# Mutating a nanobody against a Paenibacillus 2H phosphoesterase domain

The starting design was a 124-residue nanobody set against the Swiss Army Knife 2H phosphoesterase domain-containing protein from Paenibacillus. Every structure and outcome here was computed, and none rests on a binding measurement.

Target sequence: MTWFETKGTITYFETWAIAECPKDIMNYYGHWVYRTHHVKLNKPKFGSHISIIRGEDVDPERKIRFWGKYAHQPLTFAYSNEMGHNAEHYWLPVYSREMERLRTELGLPKDPPFGFHLTLGRIPH

Starting nanobody, numbered sequentially rather than by an antibody scheme: DVQLVESGGGLVHPGGSLRLSCAASGRTDGIIIVGWFRQAPGKDREFVAAIYWSSGKTYYADSVQGRFTISRDNDKNSVYLQMNSLKPEDTAVYYCAALARLSGSSSGDYPVYWGRGTQVTVSS

Computed backbone of the complex, before any changes:
């Protein structure tokens, strides 16, 4: 298992926050899935990204204090080259202390549901 | 830009009541949450109450729960804080704050706007 460190850019929506990631990561591993697993993935809605906060309820005191605080700023994360997959999706595992801190500052558990991951795409039916 | 102006502060005896108003003007169509914070001399600013602009859902700090009520006038860009059973420890400058989506943006920019504050003094 090998981990690679890089940066994404933080973007907030009304109830979501993501790290926009270099497209090359998604494109490279998406092509690897095609060549080695013979699956041509449907691309994710937000492109190459990691969901930090997924429509989760945030205490309004903390939301007023901290929502948008890091907008457009770089955020460091590590991703693994050991791709995960299930019947629906392929992904790269992600680790980031900065994402954990962003979540806990808002009063959320440090890990989101199903952990941090960079979705490579959805398996077509 | 959102501008916030607080009013309704003053001097009141313990057990009394005051009603604070926060008038919002400017680009108010992006407001998501309006809240009240307070700061006593020598203390950090603390949360008092908040209301979601669209849904009307309300939240309160434990120290004011049951005594204070936050509300919004549907026909006005104003938020109110009804403060009942006031105590000396409620003495502070009360600030209105608004979390808003920046106009013309669907992502990325959620500024917070603050009013200048209104003094509330609860004393015998």
């Amino acid at each position: 298992m090998t981990w690679f460190e890089t940066k994404g850019t933080i973007t907030y929506f009304e109830t979501w926050a993501i790290a926009e990631c270099p497209k090359d990561i998604m494109n490279y591993y998406g092509h690897w899935v095609y060549r080695t697993h013979h699956v041509k993935l449907n691309k994710p809605k937000f492109g190459s990204h990691i969901s930090i906060i997924r429509g989760e309820d945030v205490d309004p005191e903390r939301k007023i204090r901290f929502w948008g605080k890091y907008a457009h700023q770089p955020l460091t994360f590590a991703y693994s080259n050991e791709m995960g997959h299930n019947a629906e999706h392929y992904w790269l595992p992600v680790y980031s202390r900065e994402m954990e801190r962003l979540r806990t500052e808002l009063g959320l558990p440090k890990d989101p549901p199903f952990g941090f991951h960079l979705t490579l795409g959805r398996i077509p039916h | 830009d959102v501008q916030l102006v607080e009013s309704g502060g003053g001097l009141v005896h313990p057990g009394g009541s005051l009603r604070l108003s926060c008038a919002a003007s400017g680009r108010t169509d992006g407001i998501i949450i309006v809240g009240w914070f307070r700061q006593a001399p020598g203390k950090d600013r603390e949360f008092v109450a908040a209301i979601y602009w669209s849904s009307g859902k309300t939240y309160y700090a434990d120290s004011v729960q049951g005594r204070f009520t936050i509300s919004r006038d549907n026909d006005k860009n104003s938020v109110y804080l009804q403060m009942n059973s006031l105590k000396p420890e409620d003495t502070a400058v009360y600030y209105c704050a608004a979390l808003a989506r920046l106009s013309g943006s669907s992502s990325g920019d959620y500024p917070v706007y603050w009013g200048r504050g209104t003094q509330v003094t609860v004393s015998s």

The nanobody cupped a short target helix. Binder I33, A50, Y52 and Y59 gathered around target P60, binder F47 lay against target E61, and binder I33, F37, L99 and V112 surrounded target I64. CDR3 reached onto the neighbouring strands and loops, where its G108 hydrogen-bonded to target Y12, its D109 to target H72, and its Y110 sat among target Y12, F13, E14 and W67.

Each mutant was made from, and compared with, the best design so far, called the parent.

## S107→G and V112→Q

The S107→G, V112→Q mutant gained predicted affinity and became the parent. In CDR3, valine 112 had simply rested on target I64, whereas glutamine's amide hydrogen-bonded to the backbone of target I64 and R65 while the side chain lay along R65. Glycine 107 gave up most of serine's contact with target F13, and binder Y52 lost a hydrogen bond to the target V58 backbone. I suspect glutamine's bonds outweighed the losses, though neither mutation was tried alone.

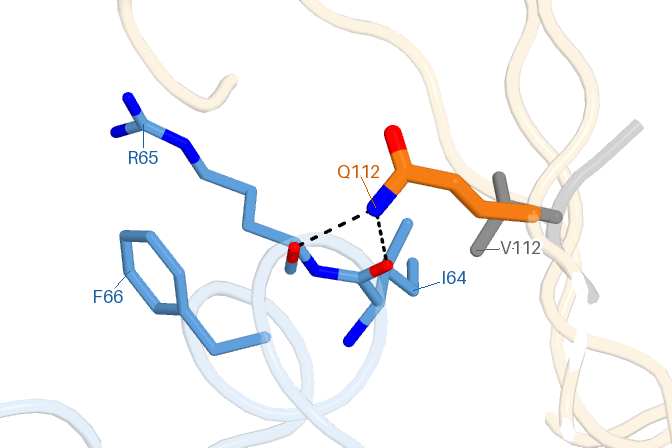
V112→Q beside target I64, R65 and F66, with the old side chain gray, the new one orange and target residues blue. Only one of the repeated predictions is pictured each time, with dashes for its possible hydrogen bonds; some don't hold up in repeat predictions, and the text doesn't count them.

## G30→S, L102→S and G108→S

Basically, G30→S, L102→S and G108→S pushed predicted binding far downward, and the parent stayed. No reliable complex emerged. Binder G30 in CDR1 and L102 in CDR3 had made no lasting contact, while G108 had paired backbone to backbone with target Y12. Serine allows fewer backbone shapes than glycine, but the contacts could not assign blame.

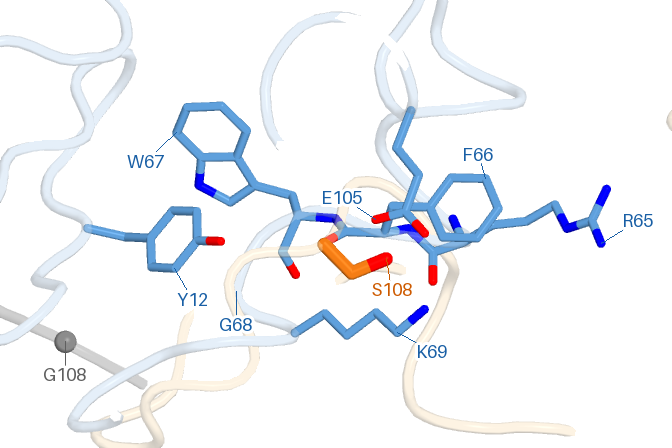
G108→S laid onto the parent's pose, with target Y12, W67 and G68.

## I33→V, Y110→G and Q112→L

The way I see it, I33→V, Y110→G and Q112→L were a large loss for predicted binding. The mutant could not be placed with confidence. Valine shortened a CDR1 side chain that had touched target K63 and I64, glycine deleted the ring lying against target Y12, F13 and W67, and leucine lacked glutamine's hydrogen-bonding amide. Any of these could have hurt.

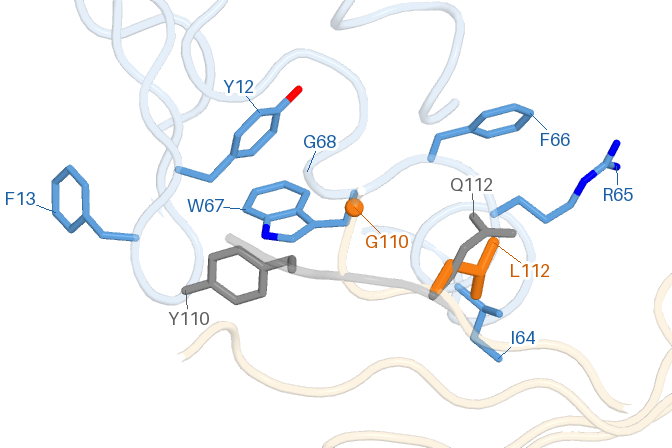
Y110→G and Q112→L laid onto the parent's pose, with target Y12, F13, I64, R65 and W67.

## A50→K, Y52→A and G107→S

With A50→K, Y52→A and G107→S, modelled binding deteriorated sharply relative to the parent, leaving no trustworthy pose. In CDR2, a long, charged lysine replaced an alanine that had grazed target P60 and I64, and the tyrosine ring on that proline disappeared. Both seemed poor matches for a nonpolar patch. Serine 107 merely restored the starting residue.

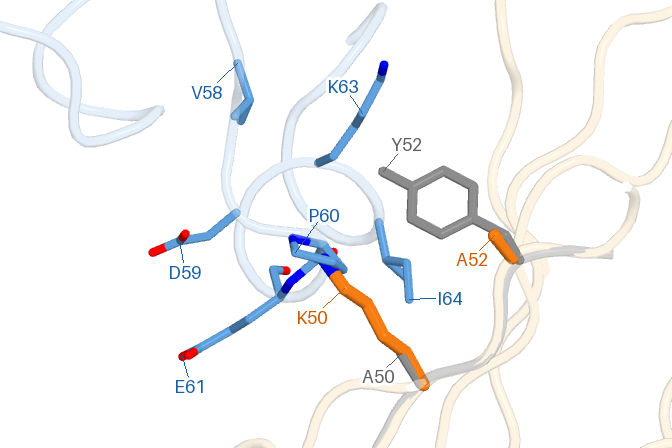
A50→K and Y52→A laid onto the parent's pose, with target P60, E61 and I64.

## I33→S, G108→M and Y110→M

The I33→S, G108→M, Y110→M mutant lost much of its predicted affinity and found no convincing placement. Serine offered little nonpolar surface to target I64, and methionine 108 added bulk where the loop had met target Y12. Methionine 110 had neither tyrosine's flat ring nor the hydroxyl that had bonded to the target E14 backbone.

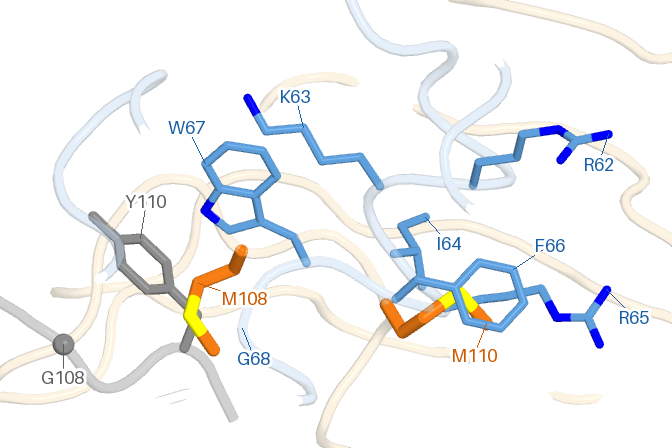
Y110→M and G108→M laid onto the parent's pose, with target K63, I64 and W67.

## I33→V and Y52→L

Basically, I33→V and Y52→L sent computed binding steeply downward, and the pose became uncertain. Both replacements were hydrophobic, yet each was smaller than the original that had met target K63 and I64, or target P60. I infer that shape mattered along this helix as well as greasiness.

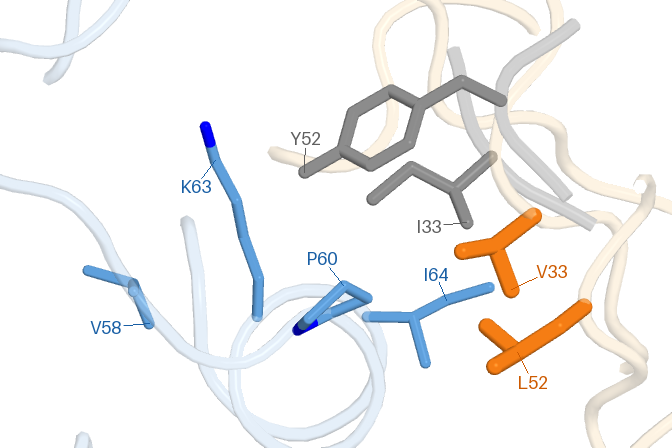
I33→V and Y52→L beside target V58, P60, K63 and I64.

## G30→S and L102→S

As I read it, G30→S with L102→S was a non-event for predicted binding, so the parent was kept. Neither position engaged the target steadily before or after, although binder Y110 slipped off target F13. This pair alone therefore did not account for the earlier collapse alongside G108→S.

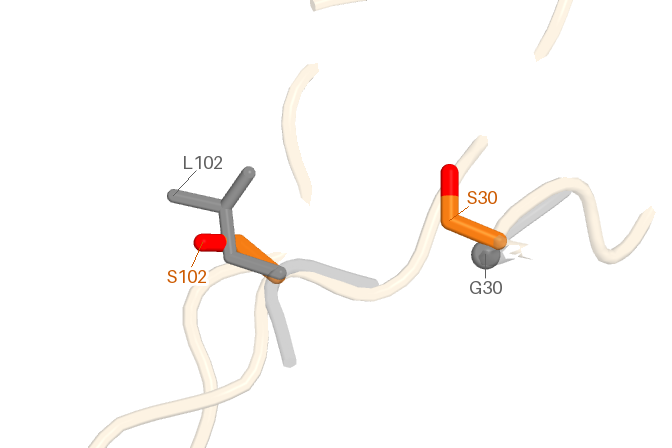
G30→S and L102→S, with no target residue near enough to draw.

## G108→S, Y110→L and Q112→F

For G108→S, Y110→L and Q112→F, predicted binding deteriorated severely against the parent. Without a dependable pose, I could only reason from what was removed. Leucine could not reproduce tyrosine's bond to the target E14 backbone, nor phenylalanine glutamine's bonds to the backbone of target I64 and R65. Serine 108 may also have disturbed the loop at target Y12.

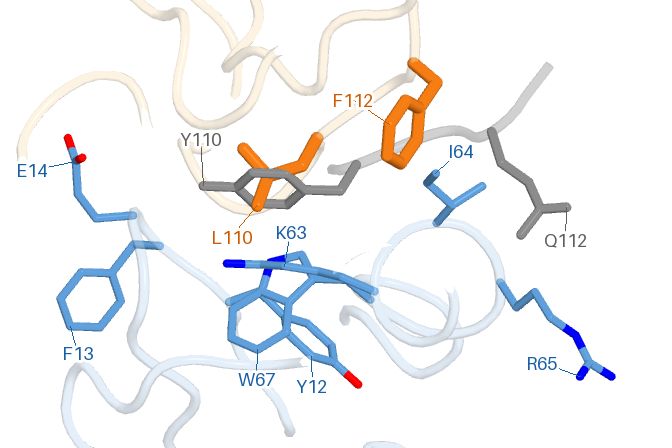
Y110→L and Q112→F beside target Y12, E14, I64, R65 and W67.

## S54→R and G108→S

The S54→R, G108→S mutant roughly kept its predicted affinity and did not replace the parent. CDR2 position 54 stayed clear of the target with either side chain. Serine 108 lost glycine's backbone bond and only brushed target Y12 and F13, so that bond looked dispensable here. Why G108→S had fared so badly with G30→S and L102→S remained unexplained.

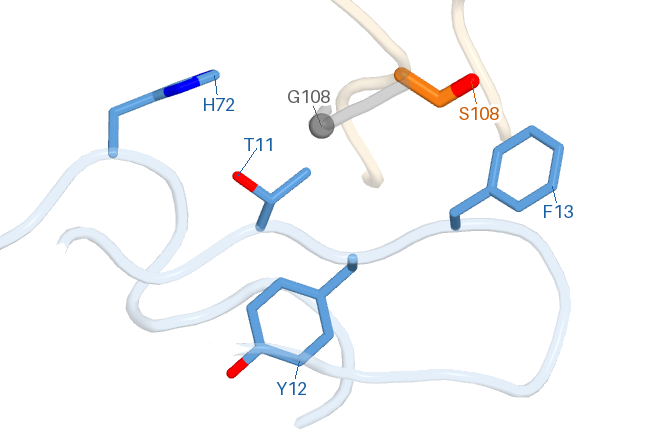
G108→S beside target T11, Y12, F13 and H72.

## Y52→W, L99→T and Y110→H

In short, Y52→W, L99→T and Y110→H drove modelled binding far downward, with no credible complex. Leucine 99 in CDR3 had spanned target K63, I64 and W67, probably too much for a short, polar threonine. The other mutations kept aromatic rings but changed their size, larger at target P60 and smaller at target Y12 and W67.

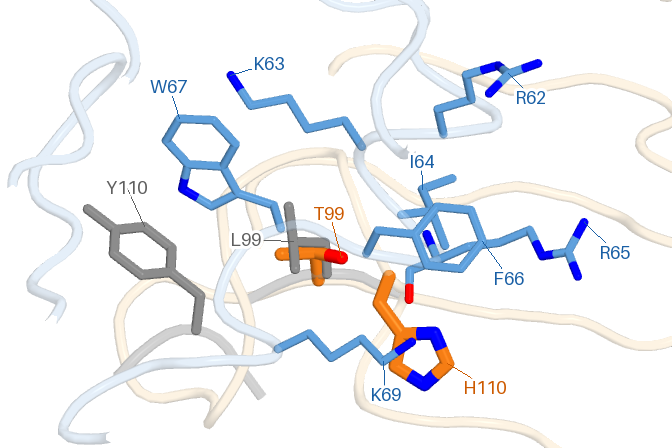
Y110→H and L99→T laid onto the parent's pose, with target K63, I64 and W67.

## Y52→L and L99→P

To my eye, Y52→L with L99→P was a heavy loss for predicted binding. Leucine 52 let go of target P60, and proline 99 kept target I64 but lost K63 and W67. The nanobody shifted, bringing its I32 onto target W67, while binder G108 and Y110 lost their hold on target Y12 and binder D109 its bond to target H72. Proline's rigid backbone may have redirected CDR3.

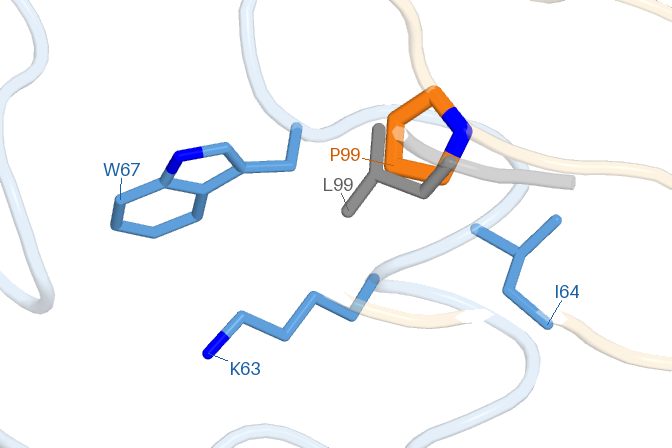
L99→P beside target K63, I64 and W67.

## I33→R, G35→P and Y110→D

After I33→R, G35→P and Y110→D, computed binding fell far below the parent's, and no pose could be trusted. Charged side chains replaced the isoleucine on target I64 and the tyrosine among the target's aromatics, where burying charge would probably be costly. Proline also constrained a CDR1 position that had just skimmed target I64.

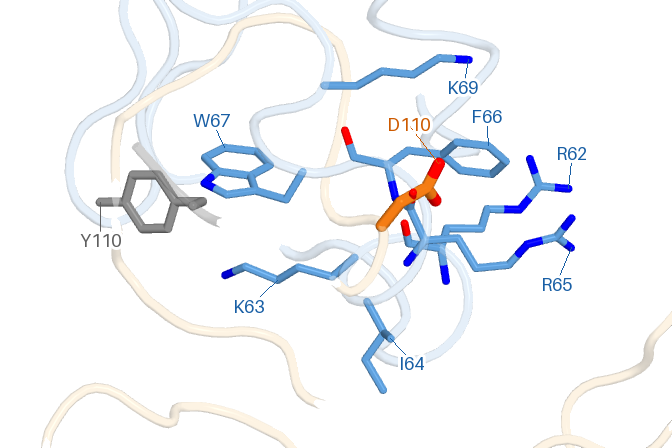
Y110→D laid onto the parent's pose, with target K63, I64 and W67.

## Y52→K and D109→F

The Y52→K, D109→F mutant lost a great deal of predicted affinity, and its placement was unresolved. Lysine took the flat ring away from target P60, and phenylalanine could not supply aspartate's hydrogen bond to target H72. The damage could have come from either end of the interface.

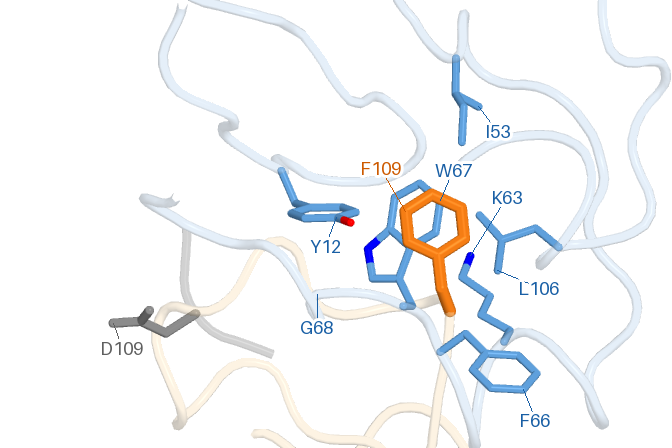
D109→F laid onto the parent's pose, with target Y12, F66 and W67.

## S54→R, G108→S and P111→D

Basically, S54→R, G108→S and P111→D pushed predicted binding upward, giving a new parent. Serine 108 now hydrogen-bonded to the target Y12 backbone, binder I32 and Y110 settled against target E14, and binder Q112 traded its backbone partner at target R65 for W67. Positions 54 and 111 made no steady contact before or after. Since the first two mutations had been neutral together, P111→D made the difference in this setting, perhaps because removing proline let CDR3 reseat itself.

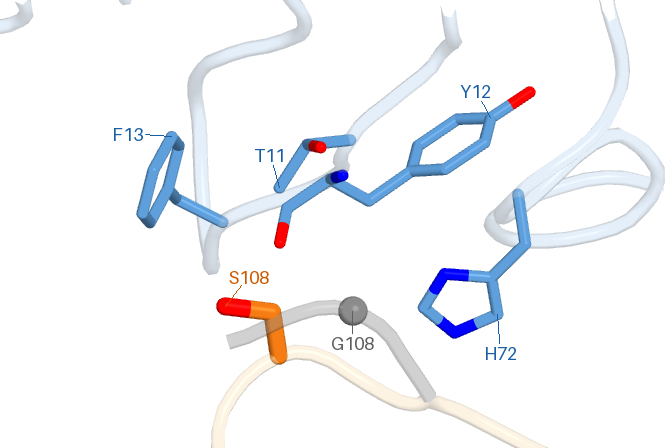
G108→S with target T11, Y12, F13 and H72.

## Y59→I and D109→S

The way I see it, Y59→I with D109→S was a major loss for modelled binding. Isoleucine 59 in CDR2 still touched target P60, and serine 109 still hydrogen-bonded to target H72, though it no longer nestled against it. Losing a ring and a charge may have mattered, but the contacts hardly explained so large a drop.

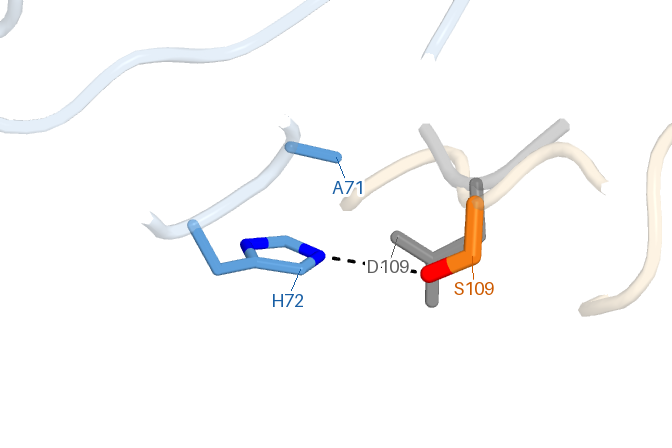
D109→S beside target A71 and H72.

## G107→T, Y110→F and Q112→K

With G107→T, Y110→F and Q112→K, predicted binding deteriorated relative to the parent. Phenylalanine retained tyrosine's packing but, lacking the hydroxyl, lost the bond to the target E14 backbone. Lysine lay along target R65 and bonded to its backbone, replacing glutamine's bonds to target I64 and W67. Position 107 remained out of steady contact, so the lost hydrogen bonds seemed the likelier cause.

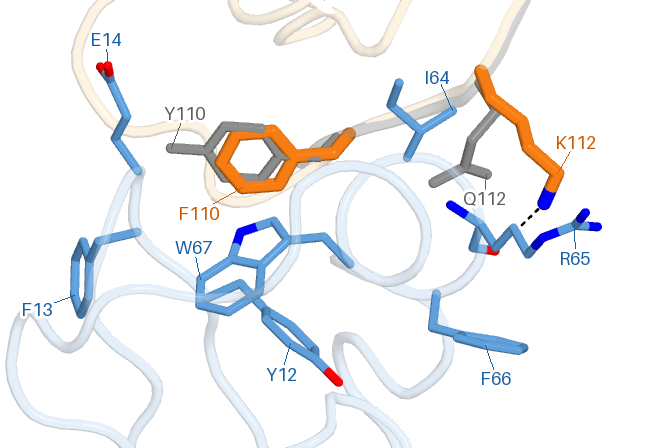
Y110→F and Q112→K beside target Y12, E14, I64, R65 and W67.

## G30→S, V34→T and L102→S

The G30→S, V34→T, L102→S mutant gained predicted affinity and was carried forward. Positions 30 and 102 stayed off the target, and threonine 34 in CDR1 grazed target I64 just as valine had. Elsewhere, binder I33 exchanged target K63 for P60, and binder D109 moved against target Y12 and bonded to its backbone. I suspect an indirect effect of V34→T, since the serine pair had been neutral, but that was on an earlier parent.

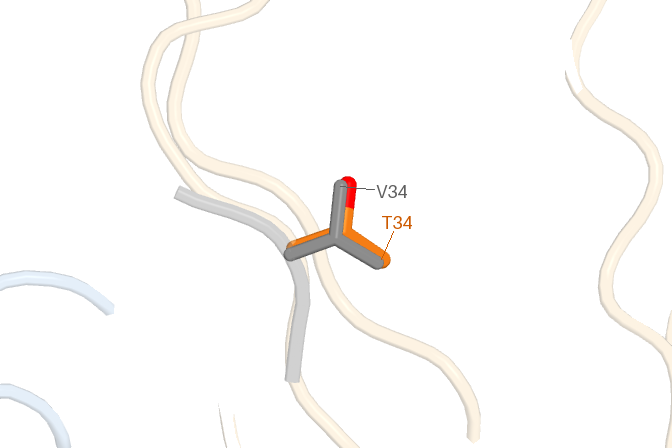
V34→T, with no target residue near enough to draw.

## The final design and what the target wants

That last mutant was the best overall, with predicted binding far better than the start. It carried G30→S, V34→T, S54→R, L102→S, S107→G, G108→S, P111→D and V112→Q.

Final sequence: DVQLVESGGGLVHPGGSLRLSCAASGRTDSIIITGWFRQAPGKDREFVAAIYWRSGKTYYADSVQGRFTISRDNDKNSVYLQMNSLKPEDTAVYYCAALARSSGSSGSDYDQYWGRGTQVTVSS

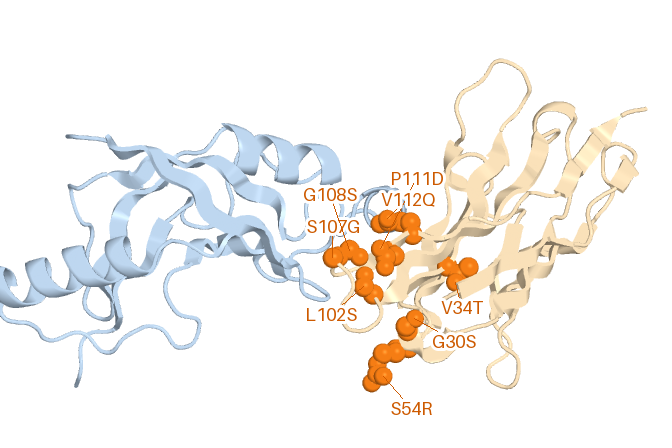
The final complex, with the target pale blue, the binder pale orange and side chains that differ from the start as orange spheres.

The predictions favored a well-fitted nonpolar surface around the target helix: binder I33 on target P60 and I64, binder L99 on target K63 and W67, and the binder's aromatic F37, F47 and Y59 alongside. They also favored keeping binder Y52, although it was not among the final contacts.

In CDR3 they favored side chains that hydrogen-bond to the target's backbone. Tyrosine at 110 joined aromatic packing to a bond with target E14, glutamine at 112 reached target I64 and W67, and aspartate at 109 bridged target Y12 and the H72 side chain. Positions with little or no contact, 111 and possibly 34, appeared to tune that fit.

Because mutations always came in groups, these preferences are inferences. Taken together, the predictions argued against shrinking or charging the nonpolar contacts, putting proline at binder 35 or 99, and stripping the hydrogen-bonding groups from binder D109, Y110 or Q112.